A minibinder against an autotransporter adhesin head domain

A phenylalanine on a short helical stretch, beside a strand that offers its backbone for pairing, marks the binding site on the target, an auto-transporter adhesin head GIN domain-containing protein from Enterobacteriaceae.

Target sequence: MSLFTRLSTLVGALLLTFQSMATMQGAEIHFNSSCDFKELTVNIRGEGDVNSDYVELNIKLQPAARIQLTQVSRNYMNQSLNTYINGIKINTATIRAELNTESIRIMVDKQVAKKIFPGLLATQCHQT

Starting sequence of the 71-residue binder: QARRVRYRSGISSQRELMQLILQDLADIDDGEIDEARYLKEGKIFILSVDENGRVSLEIREATEEDKAEFQ

Structure prediction before any mutation:
Amino acid sequence: MSLFTRLSTLVGALLLTFQSMATMQGAEIHFNSSCDFKELTVNIRGEGDVNSDYVELNIKLQPAARIQLTQVSRNYMNQSLNTYINGIKINTATIRAELNTESIRIMVDKQVAKKIFPGLLATQCHQT
Amino acid sequence: QARRVRYRSGISSQRELMQLILQDLADIDDGEIDEARYLKEGKIFILSVDENGRVSLEIREATEEDKAEFQ
């Protein structure tokens, strides 16, 4: 417990430094759906017989999340933005403009949508 | 209008809602307009199929009107 405990602490500090350097590869924005979404519409299936590999999410953001999106899109213009919902990466796209809106639309691969869907049904905001 | 407007308690748990949504990803297009509403902890979940076969789920804060439908 002695050496491994101290080594784990040093490794933990290195991992934190590594994670900070990893953010230089592209911008990240993390949403907690139960806390950050004022409204969510999931378009599971489109018109008629259209077969799509994607699910459309239409999100209305809570004020704090909207501000975060605006700041990230402003600060990381022309860089990649990796979007996470409840810890799962759902989209990567290049920032082409400042996103000063509460409403965003994200196309999500159907297999990824199946992974995030249980968490989208959470009703209570639990923040760390 | 939608058949499910009078069928507000057709879904009694999140598990049932999830099963319907996962089936909707594959198989809800039976030609009937359908709506299911589920209220939990101040949030309303509205699963709908329109006349064109579009399937959507809306999740938002329940209004007082929404809550009154479950009294």

The binder's fourth strand pairs with the target strand through backbone hydrogen bonds: Val55 with target Ile44 and Arg45, Leu57 with target Val42, and Ile59 with target Leu40. Binder Ile21 and Leu57 rest against the phenylalanine, target Phe117. Each candidate is made from, and compared with, the best design so far, called the reference, and substituted residues are always the binder's. All structures and binding effects are computed estimates that await experimental confirmation.

Assuming the binder acquires asparagine in place of Asp29 and phenylalanine in place of Leu57, the complex is predicted to be far less stable. Asp29, on the first helix, only grazes target Arg45, whereas Leu57 lies in the middle of the paired strand. The candidate cannot be placed reliably, perhaps because an aromatic ring crowds the space beside target Phe117.

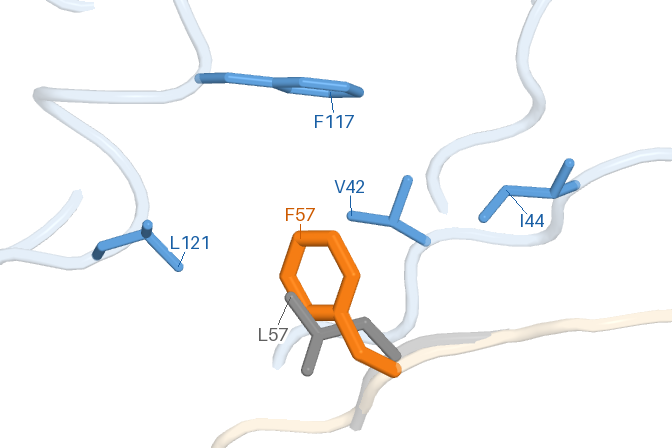
Phenylalanine in place of Leu57 near target Val42 and Phe117, with the old side chain gray, the new one orange and target residues blue. These views use one predicted model apiece and draw its polar contacts as dashes; the text follows the consensus of the predictions, so the two can differ.

With methionine in place of Leu25 and arginine in place of Leu57, the modelled binder appears to bind far less tightly. In the reference, Leu25 reaches from the first helix to target Ile44 and Lys114. Methionine keeps that position nonpolar, so the charge brought against target Phe117 by arginine is the likelier reason that no dependable complex emerges.

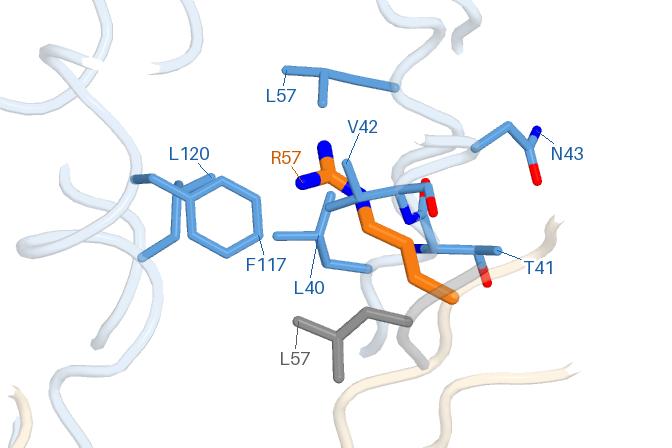
Arginine in place of Leu57, overlaid on the reference near target Val42 and Phe117.

Leucine in place of Ile21, together with leucine in place of Phe45, seems to hurt predicted binding. Leu21 keeps target Phe117 and adds Ile44, but on the third strand Leu45 loses the ring's contact with target Leu121 and Thr123. Binder Met18 also leaves target Leu121. New packing along the first helix apparently fails to repay these losses.

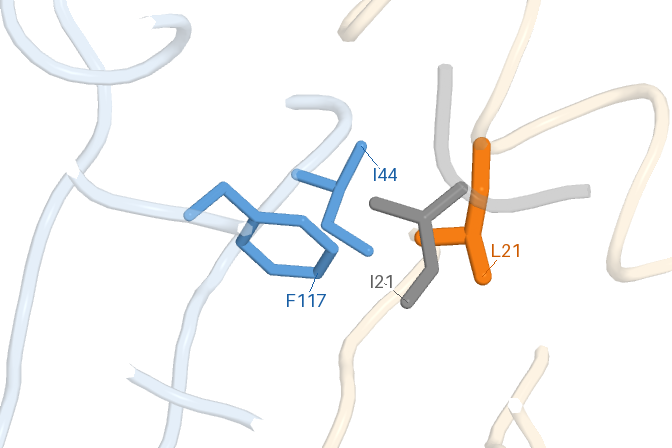
Leucine in place of Ile21, with target Ile44 and Phe117.

Valine in place of both Asp27 and Ile59 weakens predicted affinity. Position 27 has no lasting target contact in either form. Val59 preserves the backbone pairing and packing with target Leu40, though being a carbon smaller it may fill the space less well. The backbone hydrogen bond from binder Ala26 to target Arg45 also disappears.

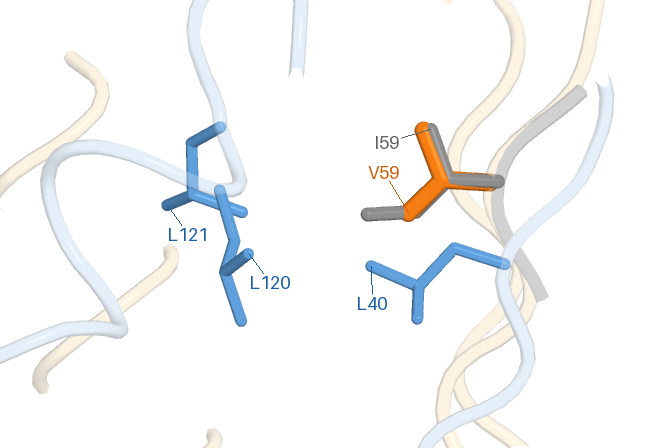
Valine in place of Ile59, with target Leu40, Leu120 and Leu121.

Given histidine in place of Leu57 and aspartate in place of Glu58, the complex is expected to be much less stable. No reliable arrangement is found. Aspartate retains the negative charge that already lies close to target Glu39, while histidine offers a polar ring where leucine meets target Phe117, probably a poor exchange.

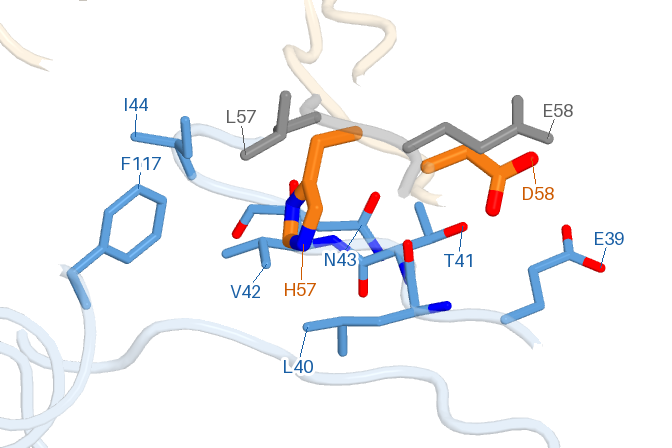
Histidine in place of Leu57 and aspartate in place of Glu58, overlaid on the reference near target Glu39, Val42 and Phe117.

With tyrosine in place of Ala26 and aspartate in place of Ile59, the binder is predicted to hold the target far less tightly. Its position becomes uncertain. Ala26 bonds to target Arg45 through its backbone, which tyrosine could in principle also do, but aspartate would set a carboxylate against the nonpolar side chain of target Leu40.

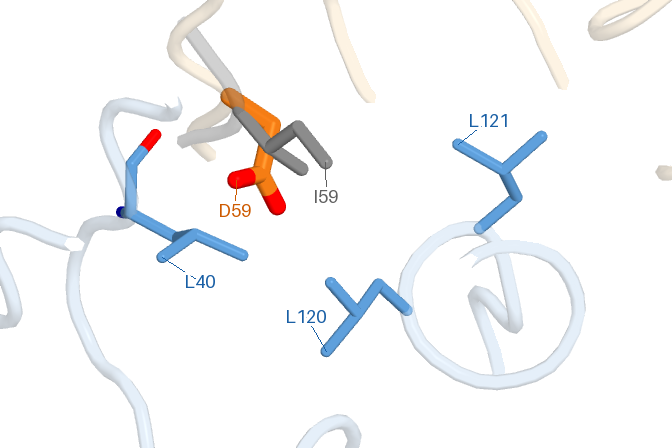
Aspartate in place of Ile59, overlaid on the reference near target Leu40, Leu120 and Leu121.

Methionine in place of Leu57, combined with proline in place of Ile59, seems to hurt computed binding severely. Both original residues pair with the target strand, and the candidate has no trustworthy bound structure. Proline lacks an amide hydrogen and suits strands poorly, so it may break the pairing with target Leu40 whatever methionine does.

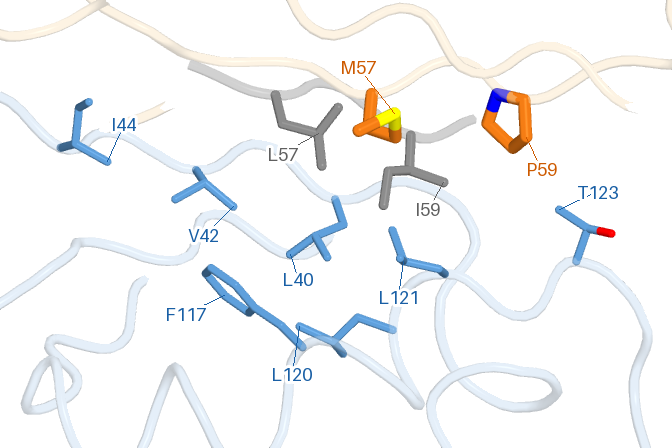
Methionine in place of Leu57 and proline in place of Ile59, with target Leu40, Val42 and Phe117.

Leucine in place of Phe45 with alanine in place of Ile59 greatly weakens predicted affinity. In the reference, Phe45 covers target Leu121 and Thr123, and Ile59 covers target Leu40. Shrinking both plausibly hollows out this nonpolar part of the interface, and the candidate finds no convincing fit.

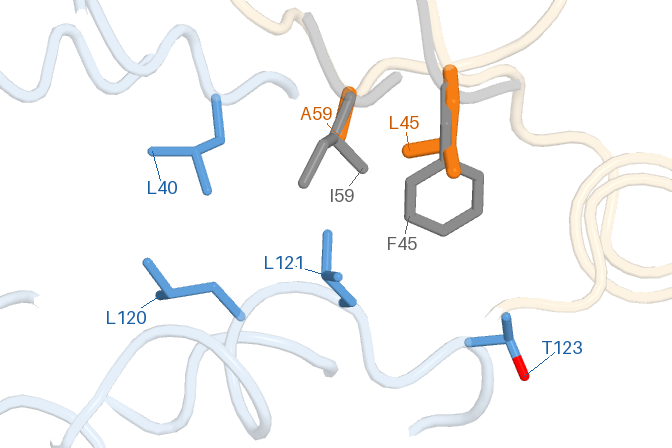
Alanine in place of Ile59 and leucine in place of Phe45, with target Leu40, Leu121 and Thr123.

Assuming the binder takes asparagine in place of Leu25 and glutamate in place of Asp27, the modelled complex is about as stable as before. Asn25 gives up the packing against target Ile44 and Lys114, and position 27 still makes no lasting contact. This part of the first helix therefore seems to contribute little.

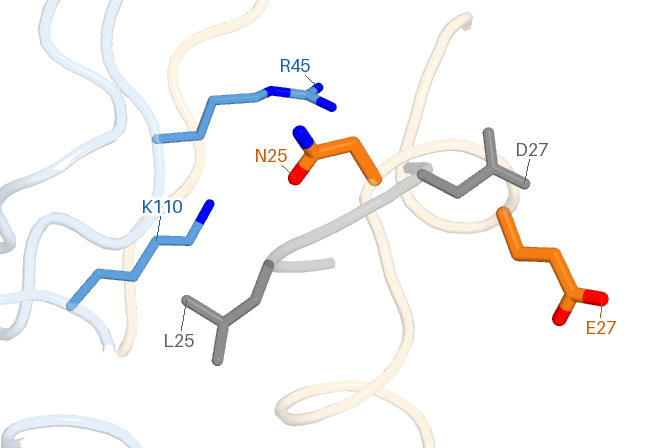
Asparagine in place of Leu25 and glutamate in place of Asp27 near target Arg45 and Lys110, with the reference overlaid.

With aspartate in place of Leu25 and lysine in place of Asp29, the binder is computed to bind about as tightly. Neither new side chain engages the target steadily, so the leucine's packing and the faint approach of Asp29 to target Arg45 both appear dispensable. The starting design remains the reference.

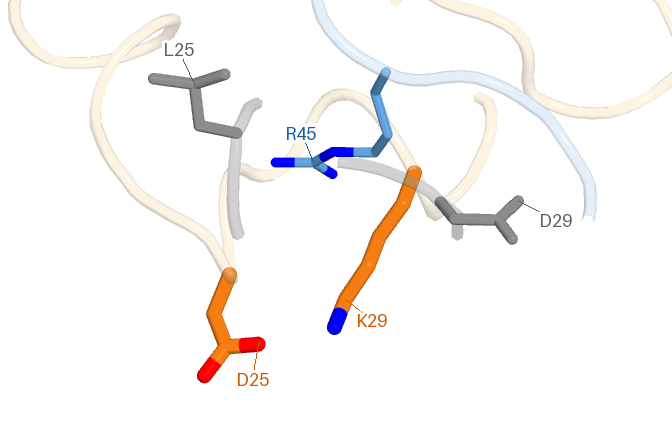
Aspartate in place of Leu25 and lysine in place of Asp29 near target Arg45, with the reference overlaid.

Valine in place of Ile21, alongside arginine in place of Glu41, seems not to matter for predicted binding. Val21 touches target Ile44 as well as Phe117. In the loop after the second strand, Arg41 still lies against target Thr123 and Gln124 but lacks the glutamate's hydrogen bonds. Those bonds may be worth little, or new packing, such as binder Ile59 against target Leu120, may offset their loss.

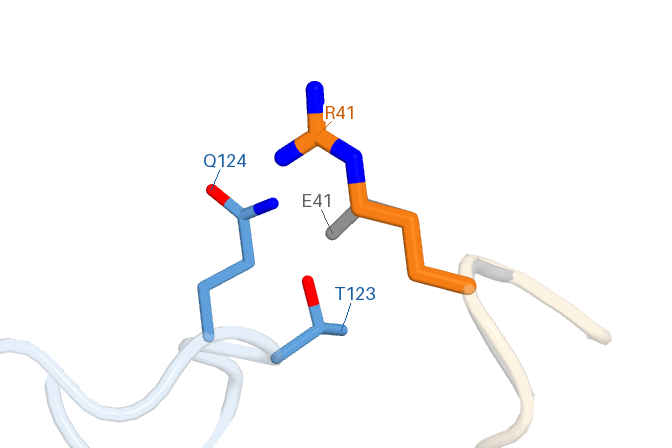
Arginine in place of Glu41, with target Thr123 and Gln124.

Tyrosine in place of Arg54 with glutamine in place of Leu57 sharply lowers expected affinity. The first substitution removes a salt bridge to target Glu47, and the second brings a polar amide toward target Phe117. Either could contribute, and there is no credible bound structure to separate them.

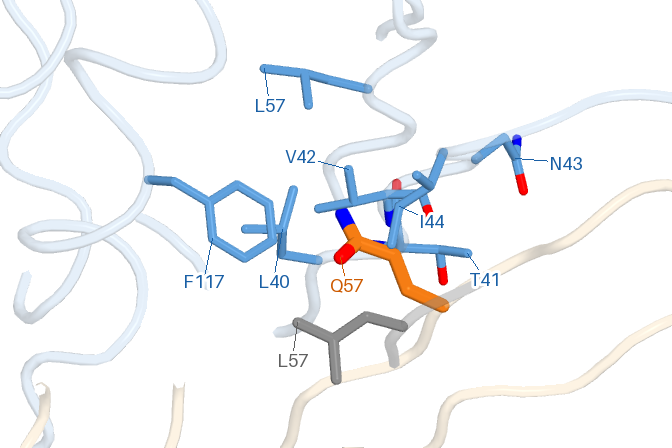
Glutamine in place of Leu57, overlaid on the reference near target Val42, Ile44 and Phe117.

If the binder acquires tyrosine in place of Asp27 and threonine in place of Leu57, the predicted complex is far less stable. The binding mode is again unresolved. Since Asp27 has no lasting target contact, suspicion falls on threonine, which suits a strand but is probably too short and polar to cover target Phe117.

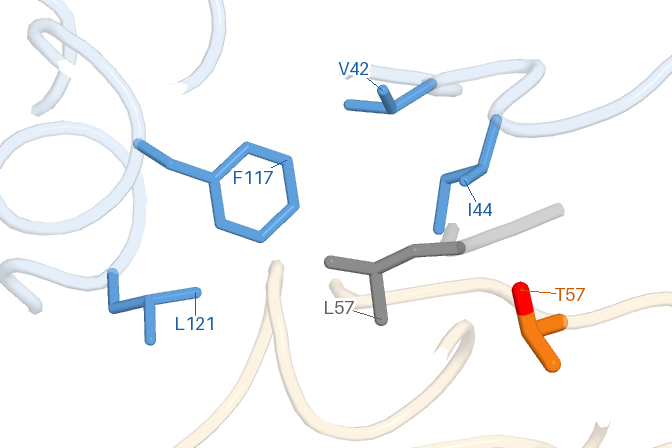
Threonine in place of Leu57, overlaid on the reference near target Val42 and Phe117.

With tyrosine in place of Asp24 and alanine in place of Glu41, the modelled binder appears to bind more tightly. On the first helix, Tyr24 brushes target Ile44 and Arg45, where aspartate makes no steady contact. Ala41 gives up the hydrogen bonds to target Thr123 and Gln124 and scarcely reaches them, while binder Gln14 and Ile21 settle against target Leu121. These modest changes do not clearly explain the gain or assign it to one substitution. Both are carried forward in the new reference.

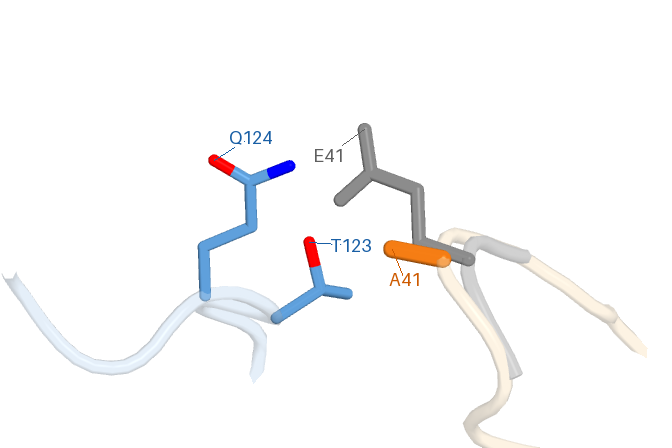
Alanine in place of Glu41, with target Thr123 and Gln124.

Valine in place of Leu25, paired with aspartate in place of Asn52, seems to make little difference to computed binding. Val25 keeps the current reference's contacts with target Ile44 and Phe117 and adds target Lys110 and Lys114, including a backbone hydrogen bond to Lys110. Loop residue Asp52 brings a like charge near target Glu47, although binder Arg54 regains its salt bridge there. The effects may cancel, and neither substitution is kept.

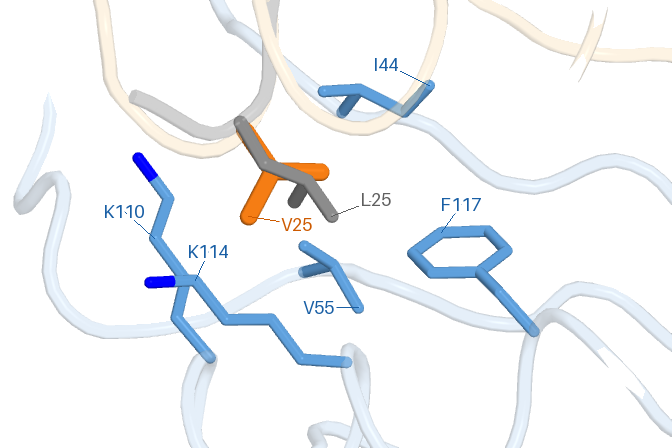
Valine in place of Leu25, with target Ile44, Lys110, Lys114 and Phe117.

Aspartate in place of Glu58 with proline in place of Arg60 greatly weakens predicted affinity. The original residues only skim the target strand, from Lys38 to Thr41, yet the candidate cannot be positioned with confidence. The cause may lie in the backbone, since both new residues are poor strand formers and they flank binder Ile59.

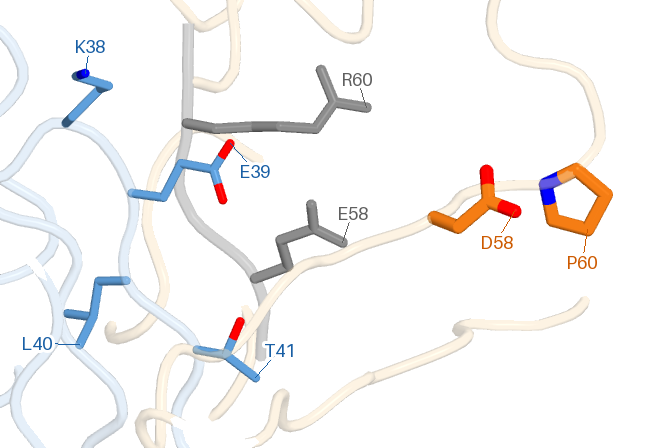
Aspartate in place of Glu58 and proline in place of Arg60, overlaid on the reference near target Lys38 through Thr41.

Assuming the binder acquires alanine in place of Met18 and arginine in place of Lys40, the complex is predicted to be more stable. On the first helix, Met18 lies against target Phe117, Pro118 and Leu121, whereas alanine just reaches Leu121. On the second strand, Arg40 turns the lysine's packing against target Thr123 into a hydrogen bond. Binder Gln14 also bonds to the backbone of target Pro118, and binder Ala41 meets target Thr123. The smaller residue may let the helix seat better, but the two effects cannot be separated. This candidate becomes the reference.

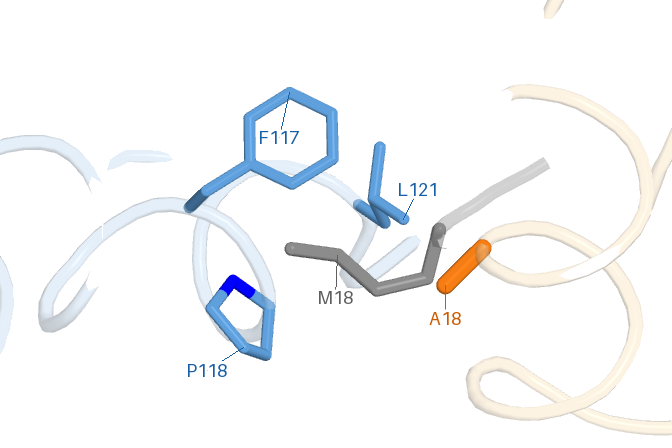
Alanine in place of Met18, with target Phe117, Pro118 and Leu121.

With serine in place of Gly53 and leucine in place of Glu58, the binder is expected to bind about as tightly as the reference. Ser53, at the start of the fourth strand, grazes target Arg45, as glycine does, and also Gly46. Leu58 replaces the like-charge approach to target Glu39 with packing, which suggests that the repulsion costs little. The reference is unchanged.

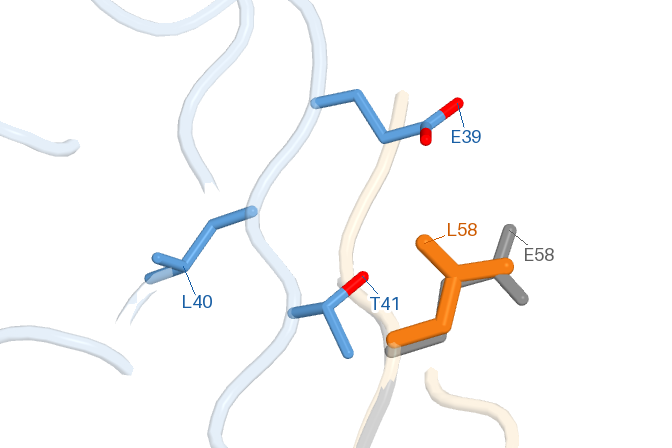
Leucine in place of Glu58, with target Glu39, Leu40 and Thr41.

The best design overall has alanine in place of Met18, tyrosine in place of Asp24, arginine in place of Lys40 and alanine in place of Glu41. Its predicted binding is far better than that of the starting design, and its interface is modelled with confidence.

Final sequence: QARRVRYRSGISSQRELAQLILQYLADIDDGEIDEARYLRAGKIFILSVDENGRVSLEIREATEEDKAEFQ

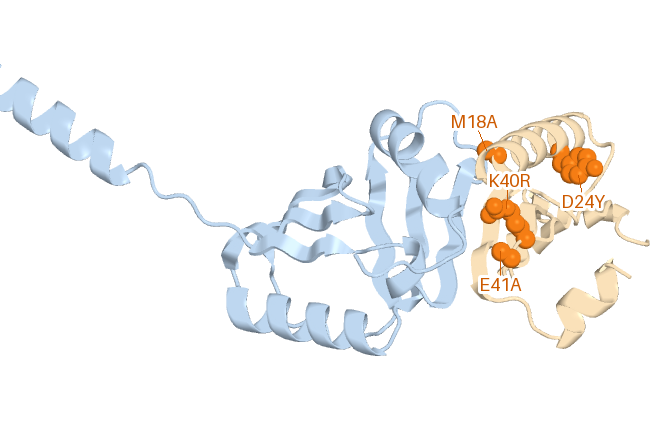
The whole final complex, with the target pale blue, the binder pale orange and the side chains that differ from the start as orange spheres.

The predictions favor a binder that pairs a regular strand with the target's Leu40 to Arg45 segment, using nonpolar Val55, Leu57 and Ile59. Leucine appears best suited to position 57, against target Phe117, and isoleucine to position 59, against target Leu40. Every candidate that alters either fares worse, although each carries a second substitution. Polar, charged or aromatic residues at 57, smaller or charged residues at 59, and proline within this strand are best avoided. Aspartate at 58 is also suspect, while leucine there is tolerated.

The other favored region centres on target Pro118, Leu121 and Thr123. Here the predictions support keeping the aromatic Phe45, since both candidates with leucine there lose ground, and a branched nonpolar residue at 21. They also favor a small residue at 18 together with arginine at 40, a combination in which binder Gln14 and Arg40 form hydrogen bonds to the target, and tyrosine at 24 together with alanine at 41. Binder position 25 accepts nonpolar, polar and acidic side chains with little predicted change, so touching the target does not by itself make a residue important.